Reading a mixed surface: a binder helix on proline iminopeptidase

How does one helix satisfy a surface that is greasy in one place and charged in the next? That is the problem posed by this site on proline iminopeptidase from Clostridioides difficile. Target residues Y147, P248, Y249, W263 and L265 offer nonpolar and aromatic surface. Around them sit acids (E140, E150, E264, E267) and bases (R143, R144, K252, K280), and strand backbone near W263 and L265 can take part in hydrogen bonds.

The binder is a 90-residue minibinder that meets this site mainly through its second helix. All structures and binding outcomes here come from computation, not from experiment.

Target sequence: MKITEGYMPFKGFKTYYRIVGENTEGKKPLVLLHGGPGSTHNYFEVLDKIAESGRQVIMYDQIGCGNSFVEGHPELFNADTWIEELIELRKHLGLDEIHLLGQSWGGMQAIWYAIEYKPKGIKSYILSSTLSSAKLWEKEQKRRISYMSEVDQKALLDAVNTGDYSSKEYNDALERFMEMYCAGEVTEDSPECLRRPKKSGSEAYIVGWGQNEFSPTGTLSGYEFTDRLHEIKEPCLVTSGAIDLCSPYIAKTMYDRIPNSKWELFEYSRHMPFVEENEKYIKVLTEWLNAND

Starting binder sequence: GMTKEEKKKEIQEKIAILREILKILKELKEEVIEELEEVIAEYIEKAKKKDNQEEIDLLAEEIKILTIIIDEIEDAIIITEQLIENLQDR

Here is the predicted structure of the unmutated complex.
């Protein structure tokens, strides 16, 4: 299967993109927005085989991470920059009509783009393990923390109250929380794309979101679109795992308020159902894309 | 391999099980809410009389625990309802 890689000039730096397959069937390309911010495109490579049906799959490392790594420029790490990057990428690659999938932060980006920028040519949105409200996300993570041991709860709370995230107790508690709701350990049996070394965008994550999933303090901390989700007129597929950072309540909030939406709940998945239930995710997504082309 | 008709029967059987689970979850939620309402009423009455502070603190902890249990049941209800809906679309 053909892989095309390149760079787009952007704000004095360069944005890496990766295109899988060729447009041989007149199908609209699928553009993938990774999460974090700062997680890189790498985990999306598990979706490459969608291109076997003659649909291009396009992914990129948003400025600040991966092959688009930039540090020391915190003024770049905000929603306007990342949305401008998407707009410029669509121009650079000539992407007039697309399906747009956003995972986590990438879904926040897609919602923000849909509502504030009202782009043309979006055949559908796929809102994967994402959110309409930073406050709701914080509340739901704190609810999940309340199920942990008193020792772990104290360790997480003490770090937030003091601003000291270096203790062993905090990092052990955080690791347990993320193991439970985000992702398991990457092992030798994991897909190569998850095992491959990468430049994670730690500064992009901290400046954009914050120190951890339950303390949004950065440029994205005011993200709030719950009461405006009705403005999204395009077909939307909400996807989420049953034990996901994107809790059933967060996913249902979007599903209930987006007029033309469906919701697929992945009963055995955490924050990355496209990894943990890969075969089912590809089947669900491919059927969705074909139905909304 | 299963035939299309065998798959539909299996899906309907799973939906039937999930509907029974949903019924049990909704009944359990109602029972825990009734218990929570009783504990809240007792907490308010004892706090108003400035009774034994240790007992008031235990009632407050019970309110917290019952609230957590209700939230867990609600998550399970949401998951069960959505699994039924996803299976019906198959």
């Amino acid at each position: 299967m053909k892989i095309t890689e390149g760079y787009m000039p952007f704000k004095g730096f360069k944005t890496y993109y990766r295109i899988v397959g060729e447009n041989t069937e007149g199908k609209k390309p699928l553009v993938l927005l990774h999460g974090g911010p700062g997680s890189t495109h790498n985990y999306f490579e598990v979706l490459d085989k969608i291109a076997e049906s003659g649909r291009q799959v396009i992914m990129y490392d948003q400025i600040g991470c991966g092959n688009s790594f930039v540090e020391g420029h915190p003024e770049l790490f905000n929603a306007d920059t990342w949305i401008e990057e998407l707009i410029e990428l669509r121009k650079h690659l000539g992407l007039d009509e697309i399906h747009l999938l956003g995972q986590s932060w990438g879904g926040m980006q897609a919602i923000w783009y849909a509502i504030e920028y009202k782009p043309k040519g979006i055949k559908s949105y796929i809102l994967s393990s994402t959110l309409s409200s930073a406050k709701l996300w914080e509340k739901e993570q704190k609810r999940r923390i309340s199920y942990m041991s008193e020792v772990d709860q104290k360790a997480l709370l003490d770090a937030v109250n003091t601003g000291d995230y270096s203790s062993k107790e905090y990092n052990d508690a955080l690791e347990r929380f993320m193991e439970m709701y985000c992702a398991g350990e990457v092992t030798e049996d994991s897909p190569e794309c998850l095992r491959r070394p990468k430049k994670s965008g730690s500064e992009a994550y901290i400046v954009g979101w914050g120190q951890n999933e339950f303390s949004p303090t950065g440029t994205l901390s005011g993200y709030e679109f719950t009461d405006r989700l009705h403005e999204i007129k395009e077909p939307c597929l909400v996807t989420s795992g049953a034990i996901d950072l994107c809790s059933p309540y967060i996913a249902k909030t979007m599903y209930d308020r987006i007029p033309n939406s469906k919701w697929e709940l992945f009963e055995y998945s955490r924050h990355m159902p496209f990894v943990e239930e890969n075969e089912k995710y590809i089947k669900v997504l491919t059927e969705w894309l074909n139905a909304n082309d | 391999g299963m035939t299309k008709e065998e798959k539909k029967k299996e899906i309907q059987e799973k939906i039937a099980i999930l509907r029974e689970i949903l019924k049990i979850l909704k009944e359990l939620k109602e029972e825990v809410i009734e218990e929570l309402e009783e504990v809240i009423a007792e907490y308010i009455e004892k706090a108003k009389k400035k009774d034994n502070q240790e007992e008031i603190d235990l009632l407050a902890e019970e309110i917290k625990i019952l609230t957590i249990i209700i939230d867990e049941i609600e998550d399970a209800i949401i998951i069960t309802e959505q699994l039924i809906e996803n299976l019906q679309d198959r």

In the starting design, the binder's I68, I78, I79 and L83 supply nonpolar contacts. D75 forms a salt bridge with target R143, Q82 and N86 hydrogen-bond to target backbone, E85 hydrogen-bonds to Y255, and R90 pairs with E264. This is the first baseline. Each candidate below is compared with the current baseline, which changes only when a candidate is predicted to be better.

Problem: Four mutations fall along the binding face of helix 2: I68L, D75T, Q82M and L83F. What is their expected effect on binding?

Solution: Binding is expected to diminish greatly, so the baseline stays. The old residues touch Y147, R143, P248, W263, L265 and E267, but the candidate has no reliably predicted placement. A likely factor is polarity: threonine cannot replace D75's charge, nor methionine Q82's hydrogen bond.

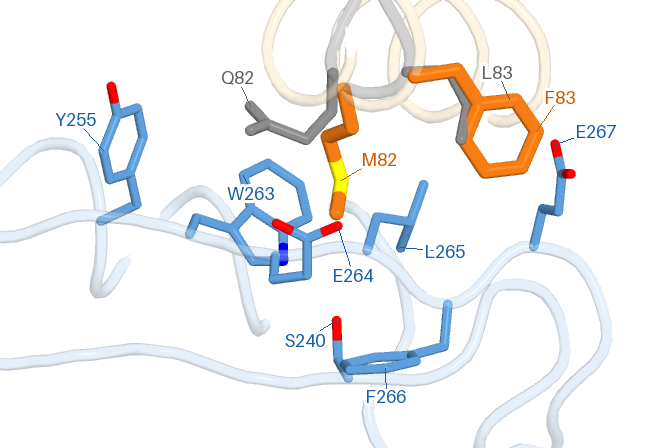
Q82M and L83F laid onto the earlier design's pose near W263, L265 and E267, with old side chains gray, new ones orange and target residues blue. Each close-up shows one of several predicted models, with close polar atoms joined by dashes; a bond that most other predictions lack is treated as absent in the text.

Problem: The next candidate carries E72Q, E85D and N86T, all on helix 2. Would this be a gain or a loss for binding to the target?

Solution: A large loss, by prediction; the baseline is unchanged. E72 only grazes target Y147, whereas E85 hydrogen-bonds to Y255 and N86 to the backbone of W263 and L265. The new complex is not predicted with confidence. Perhaps the shorter aspartate reaches Y255 less well, but the three effects cannot be separated.

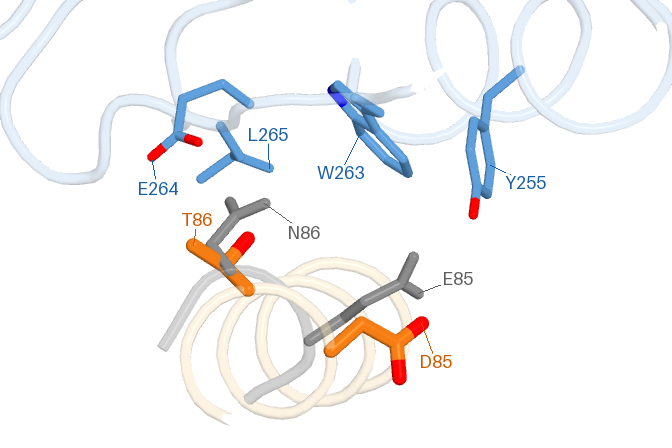
N86T and E85D beside target residues Y255, W263, E264 and L265.

Problem: K14H lies on helix 1, away from any steady contact, while D75E and E85W lie on the helix 2 interface. Does this candidate weaken or strengthen the binder's association with the target?

Solution: It is predicted to weaken it greatly, and the baseline stands. D75E keeps the negative charge that faces R143, but E85W swaps an acid that hydrogen-bonds to Y255 for a bulky aromatic. That size change may be hard to fit. No trustworthy placement emerges to test the idea.

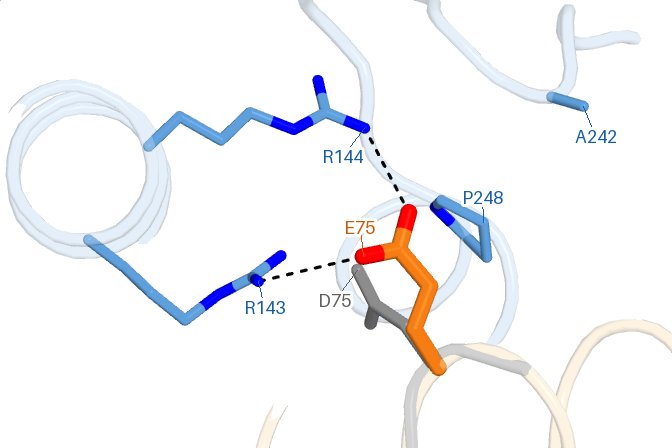
D75E near target residues R143, R144, A242 and P248.

Problem: Q82E, L83A and E85I change the end of helix 2, and R90Y changes the loop after it. What is the expected effect on binding?

Solution: Much poorer binding is expected, so none of the four is kept. Between them, the original residues hydrogen-bond to W263 backbone and Y255, pack against L265 and E267, and pair with E264. R90Y removes the positive charge facing E264, and L83A leaves less nonpolar surface. Either could contribute, though the candidate's own contacts remain unresolved.

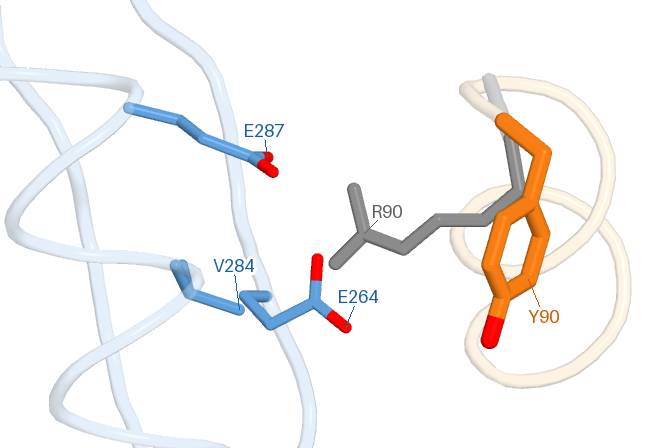
R90Y laid onto the earlier design's pose near target residues E264, V284 and E287.

Problem: E35K on helix 1 and N52D in a loop are both away from the target. E72M is on helix 2, at the edge of Y147. Would the trio be a gain or a loss?

Solution: A gain, by prediction, and all three mutations enter the baseline. The one contact that changes is at position 72, where a glutamate that merely grazed Y147 becomes a methionine resting against it. Nonpolar methionine plausibly suits an aromatic neighbor better, although the other two mutations came along with it.

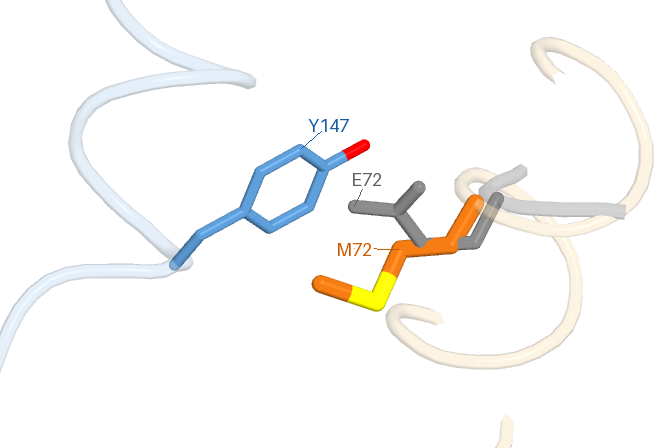
E72M next to target residue Y147.

Problem: Against this new baseline, a candidate combines K14A on helix 1 with I68T and L83F on helix 2. Does it weaken or strengthen the association?

Solution: It is predicted to weaken it greatly; the baseline holds. The contact partners do not change: position 68 still meets Y147, and position 83 still meets L265 and E267. The contacts therefore don't explain the size of the drop, though threonine does offer less nonpolar surface than isoleucine.

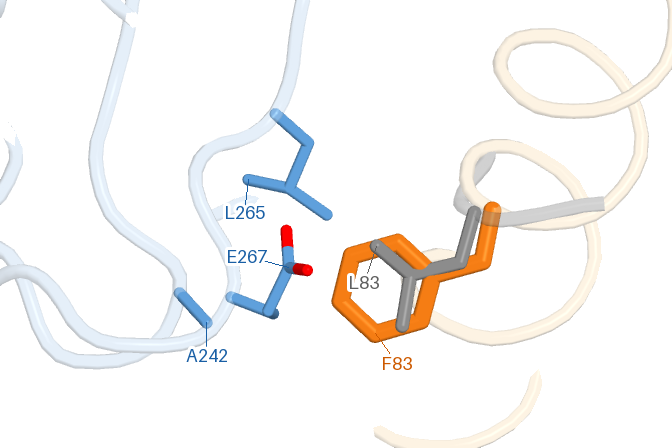
L83F near target residues A242, L265 and E267.

Problem: D75Q, I79W and Q82W place two tryptophans and a neutral amide on the helix 2 face. What is the expected effect on binding?

Solution: A severe drop in binding is expected, and the baseline is retained. D75 had bridged to R143, I79 had packed against P248 and L265, and Q82 had hydrogen-bonded to W263 backbone. Glutamine lacks the charge for a salt bridge, and two large rings may crowd the site. The predicted placement is too uncertain to say more.

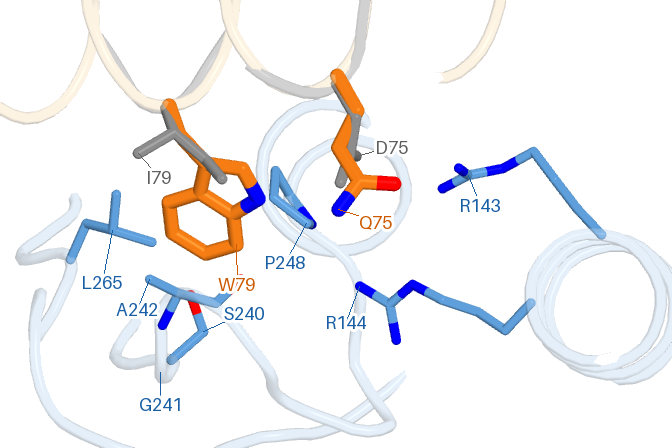
D75Q and I79W laid onto the earlier design's pose near target residues R143, R144, P248 and L265.

Problem: M72V, Q82T and L83Y again alter helix 2, where it faces Y147, W263 and L265. A gain or a loss?

Solution: A large loss is predicted, so M72, Q82 and L83 remain. Valine and threonine are both shorter than the residues they replace, which may cost reach toward Y147 and the W263 backbone. With no dependable view of the new interface, that remains a guess.

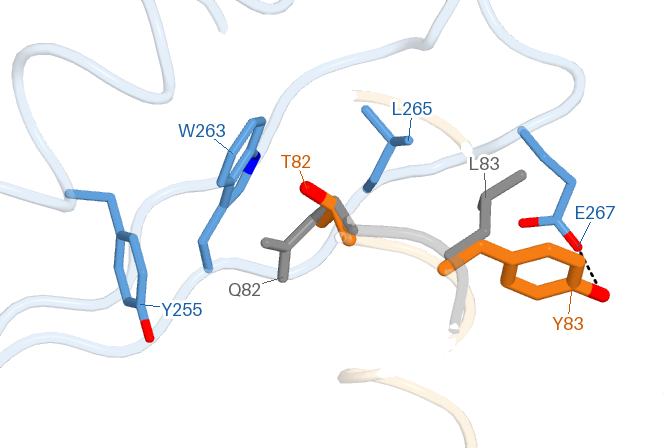
Q82T and L83Y near target residues Y255, W263, L265 and E267.

Problem: K14R is on helix 1, D52N in the loop, and D71N and M72E on helix 2. Does this candidate weaken or strengthen the association?

Solution: It is predicted to weaken it, though not drastically, and the baseline stays. R14 gains a salt bridge with target E267, N71 still packs against R143, and E72 adds a hydrogen bond to Y147. These contacts look favorable, so they don't account for the decline. A bonus on the contact list is no guarantee.

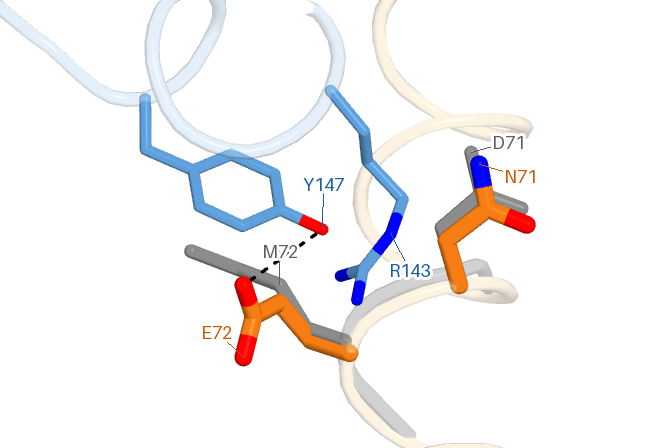
D71N and M72E near target residues R143 and Y147.

Problem: I68R, D75M and Q82V swap a nonpolar residue for a charged one and two polar residues for nonpolar ones. What is the expected effect?

Solution: Binding is expected to diminish, and the baseline is kept. R68 gains a hydrogen bond to S146 backbone, and M75 packs against R143, P248 and Y249. But the salt bridge from D75 to R143 is gone, as is Q82's hydrogen bond to W263 backbone. Losing those polar links may outweigh the added packing.

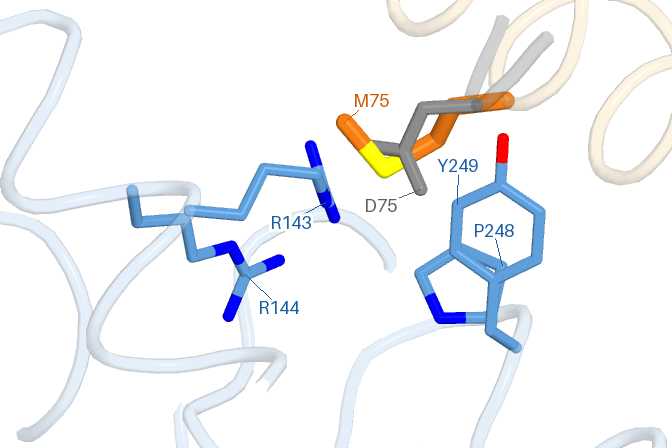
D75M near target residues R143, R144, P248 and Y249.

Problem: E61K, I68L, I79E and E85A are spread along helix 2. Would they be a gain or a loss together?

Solution: A large loss, by prediction; nothing is carried forward. E61K would remove an acid lying near the target's E150, which sounds helpful. However, I79E puts a charge where isoleucine packed against P248 and L265, a poor match for nonpolar surroundings. The complex is no longer predicted with confidence, so blame can't be assigned.

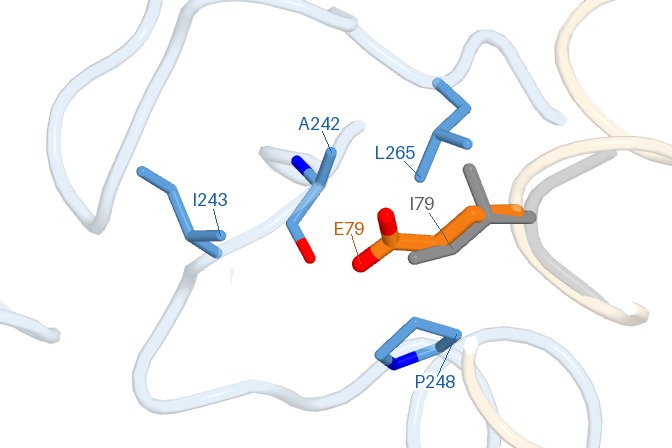
I79E laid onto the earlier design's pose near target residues A242, I243, P248 and L265.

Problem: K14W on helix 1 joins I79G, L83W and E85Q on helix 2. Does this candidate weaken or strengthen the association?

Solution: It is predicted to weaken it greatly, leaving the baseline in place. I79G strips away the side chain that packed against P248 and L265, and glycine also tends to loosen helices. That is a plausible contributor, but the mutations are inseparable and the new contacts unclear.

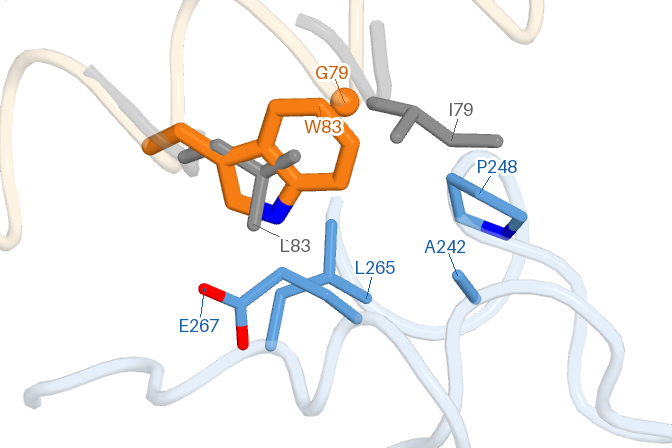
L83W and I79G near target residues A242, P248, L265 and E267.

Problem: E5A and K14R are on helix 1, L58E and D71G on helix 2. Only D71 touches the target beforehand, packing against R143. What is the expected effect on binding?

Solution: Binding is expected to improve, and all four mutations join the baseline. R14 forms a salt bridge with E267, the binder's backbone at G71 hydrogen-bonds to R143, and the unchanged D75 now bridges to R144 as well as R143. The extra charge pairing may help, but no single mutation can claim the gain.

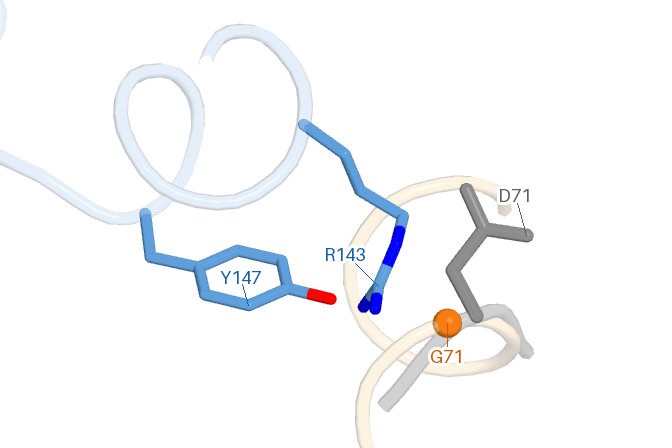
D71G near target residues R143 and Y147.

Problem: From the updated baseline, D75T, Q82N and N86T alter three polar residues on helix 2. A gain or a loss?

Solution: A large loss is predicted, and the baseline remains. Threonine cannot supply the charge that D75 offers R143 and R144, and asparagine is shorter than Q82, which reaches W263 backbone. Either shortfall could matter; the candidate's placement is too unsure to show which.

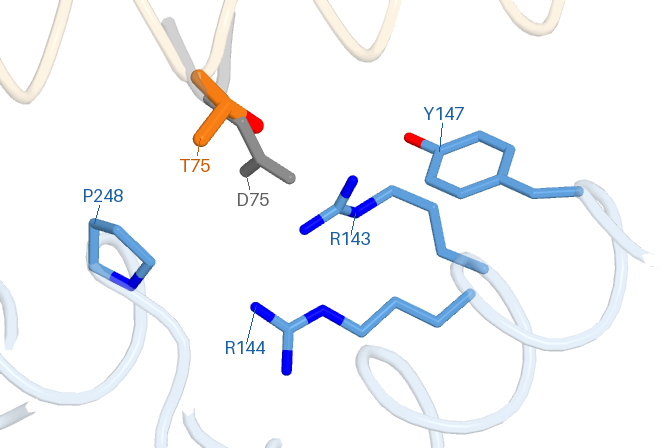
D75T near target residues R143, R144, Y147 and P248.

Problem: E61V, I68Y, I78V and E85R all lie on helix 2. Does this candidate weaken or strengthen the association?

Solution: It is predicted to weaken it greatly, so the baseline survives. Y68 keeps its packing and adds a hydrogen bond to S146 backbone. Meanwhile I78, which touched P248, Y249, K252 and W263, becomes a valine touching only P248, and R85 loses the hydrogen bond to Y255. The smaller valine probably covers less surface.

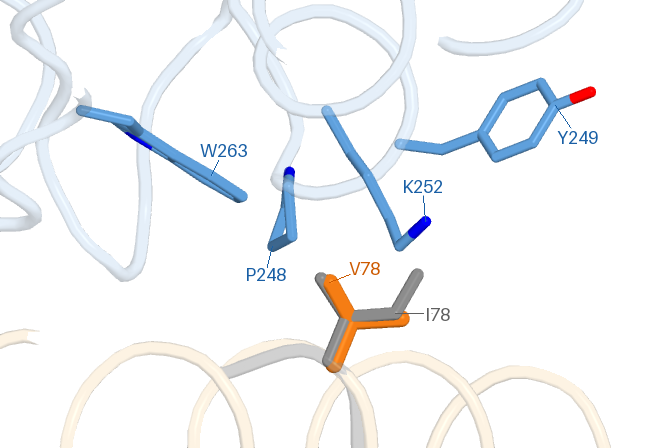
I78V near target residues P248, Y249, K252 and W263.

Problem: E61D, M72Y and D75E are milder mutations on helix 2: two acids stay acids, and a nonpolar residue becomes aromatic. What is the expected effect?

Solution: Binding is expected to diminish, and the baseline is unchanged. Y72 still packs against Y147, and E75 keeps its salt bridges with R143 and R144. D61 no longer sits close to E150. Nothing in these contacts explains the decline.

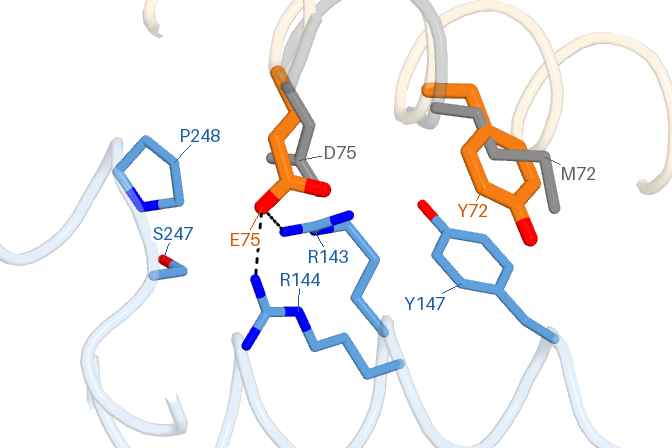
D75E and M72Y near target residues R143, R144, Y147, S247 and P248.

The best design overall is therefore the baseline carrying E5A, K14R, E35K, N52D, L58E, D71G and E72M, predicted to bind far better than the start.

Final binder sequence: GMTKAEKKKEIQERIAILREILKILKELKEEVIEKLEEVIAEYIEKAKKKDDQEEIDELAEEIKILTIIIGMIEDAIIITEQLIENLQDR

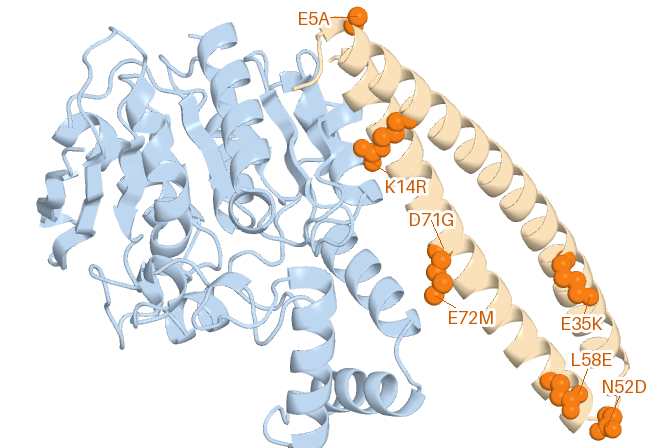
The whole final complex, with the target pale blue, the binder pale orange and the side chains that differ from the start as orange spheres.

What does this target want from a binder? The predictions favor a helix with a nonpolar core: I68 against Y147, I78 and I79 around P248, and L83 against L265. Every candidate that changed one of these fared worse, including swaps to other nonpolar residues, but always alongside other mutations. Position 72 appears to suit methionine near Y147; glutamine, valine, glutamate and tyrosine all appeared in losing candidates.

Polar positions look just as demanding. Keep an acid at 75 for R143 and R144, with aspartate favored over glutamate so far. Keep Q82 and N86 for the strand backbone, and E85 for Y255. Arginine at 14 can pair with E267, yet it appeared in both a losing and a winning candidate, so its value is unsettled, as is that of glycine at 71.

Avoid placing charge in the nonpolar core, trading away hydrogen-bonding side chains, or adding bulky rings at 79, 82 or 83. Above all, don't judge a mutation by its contact list alone: several candidates kept or gained contacts and were still predicted to bind less well.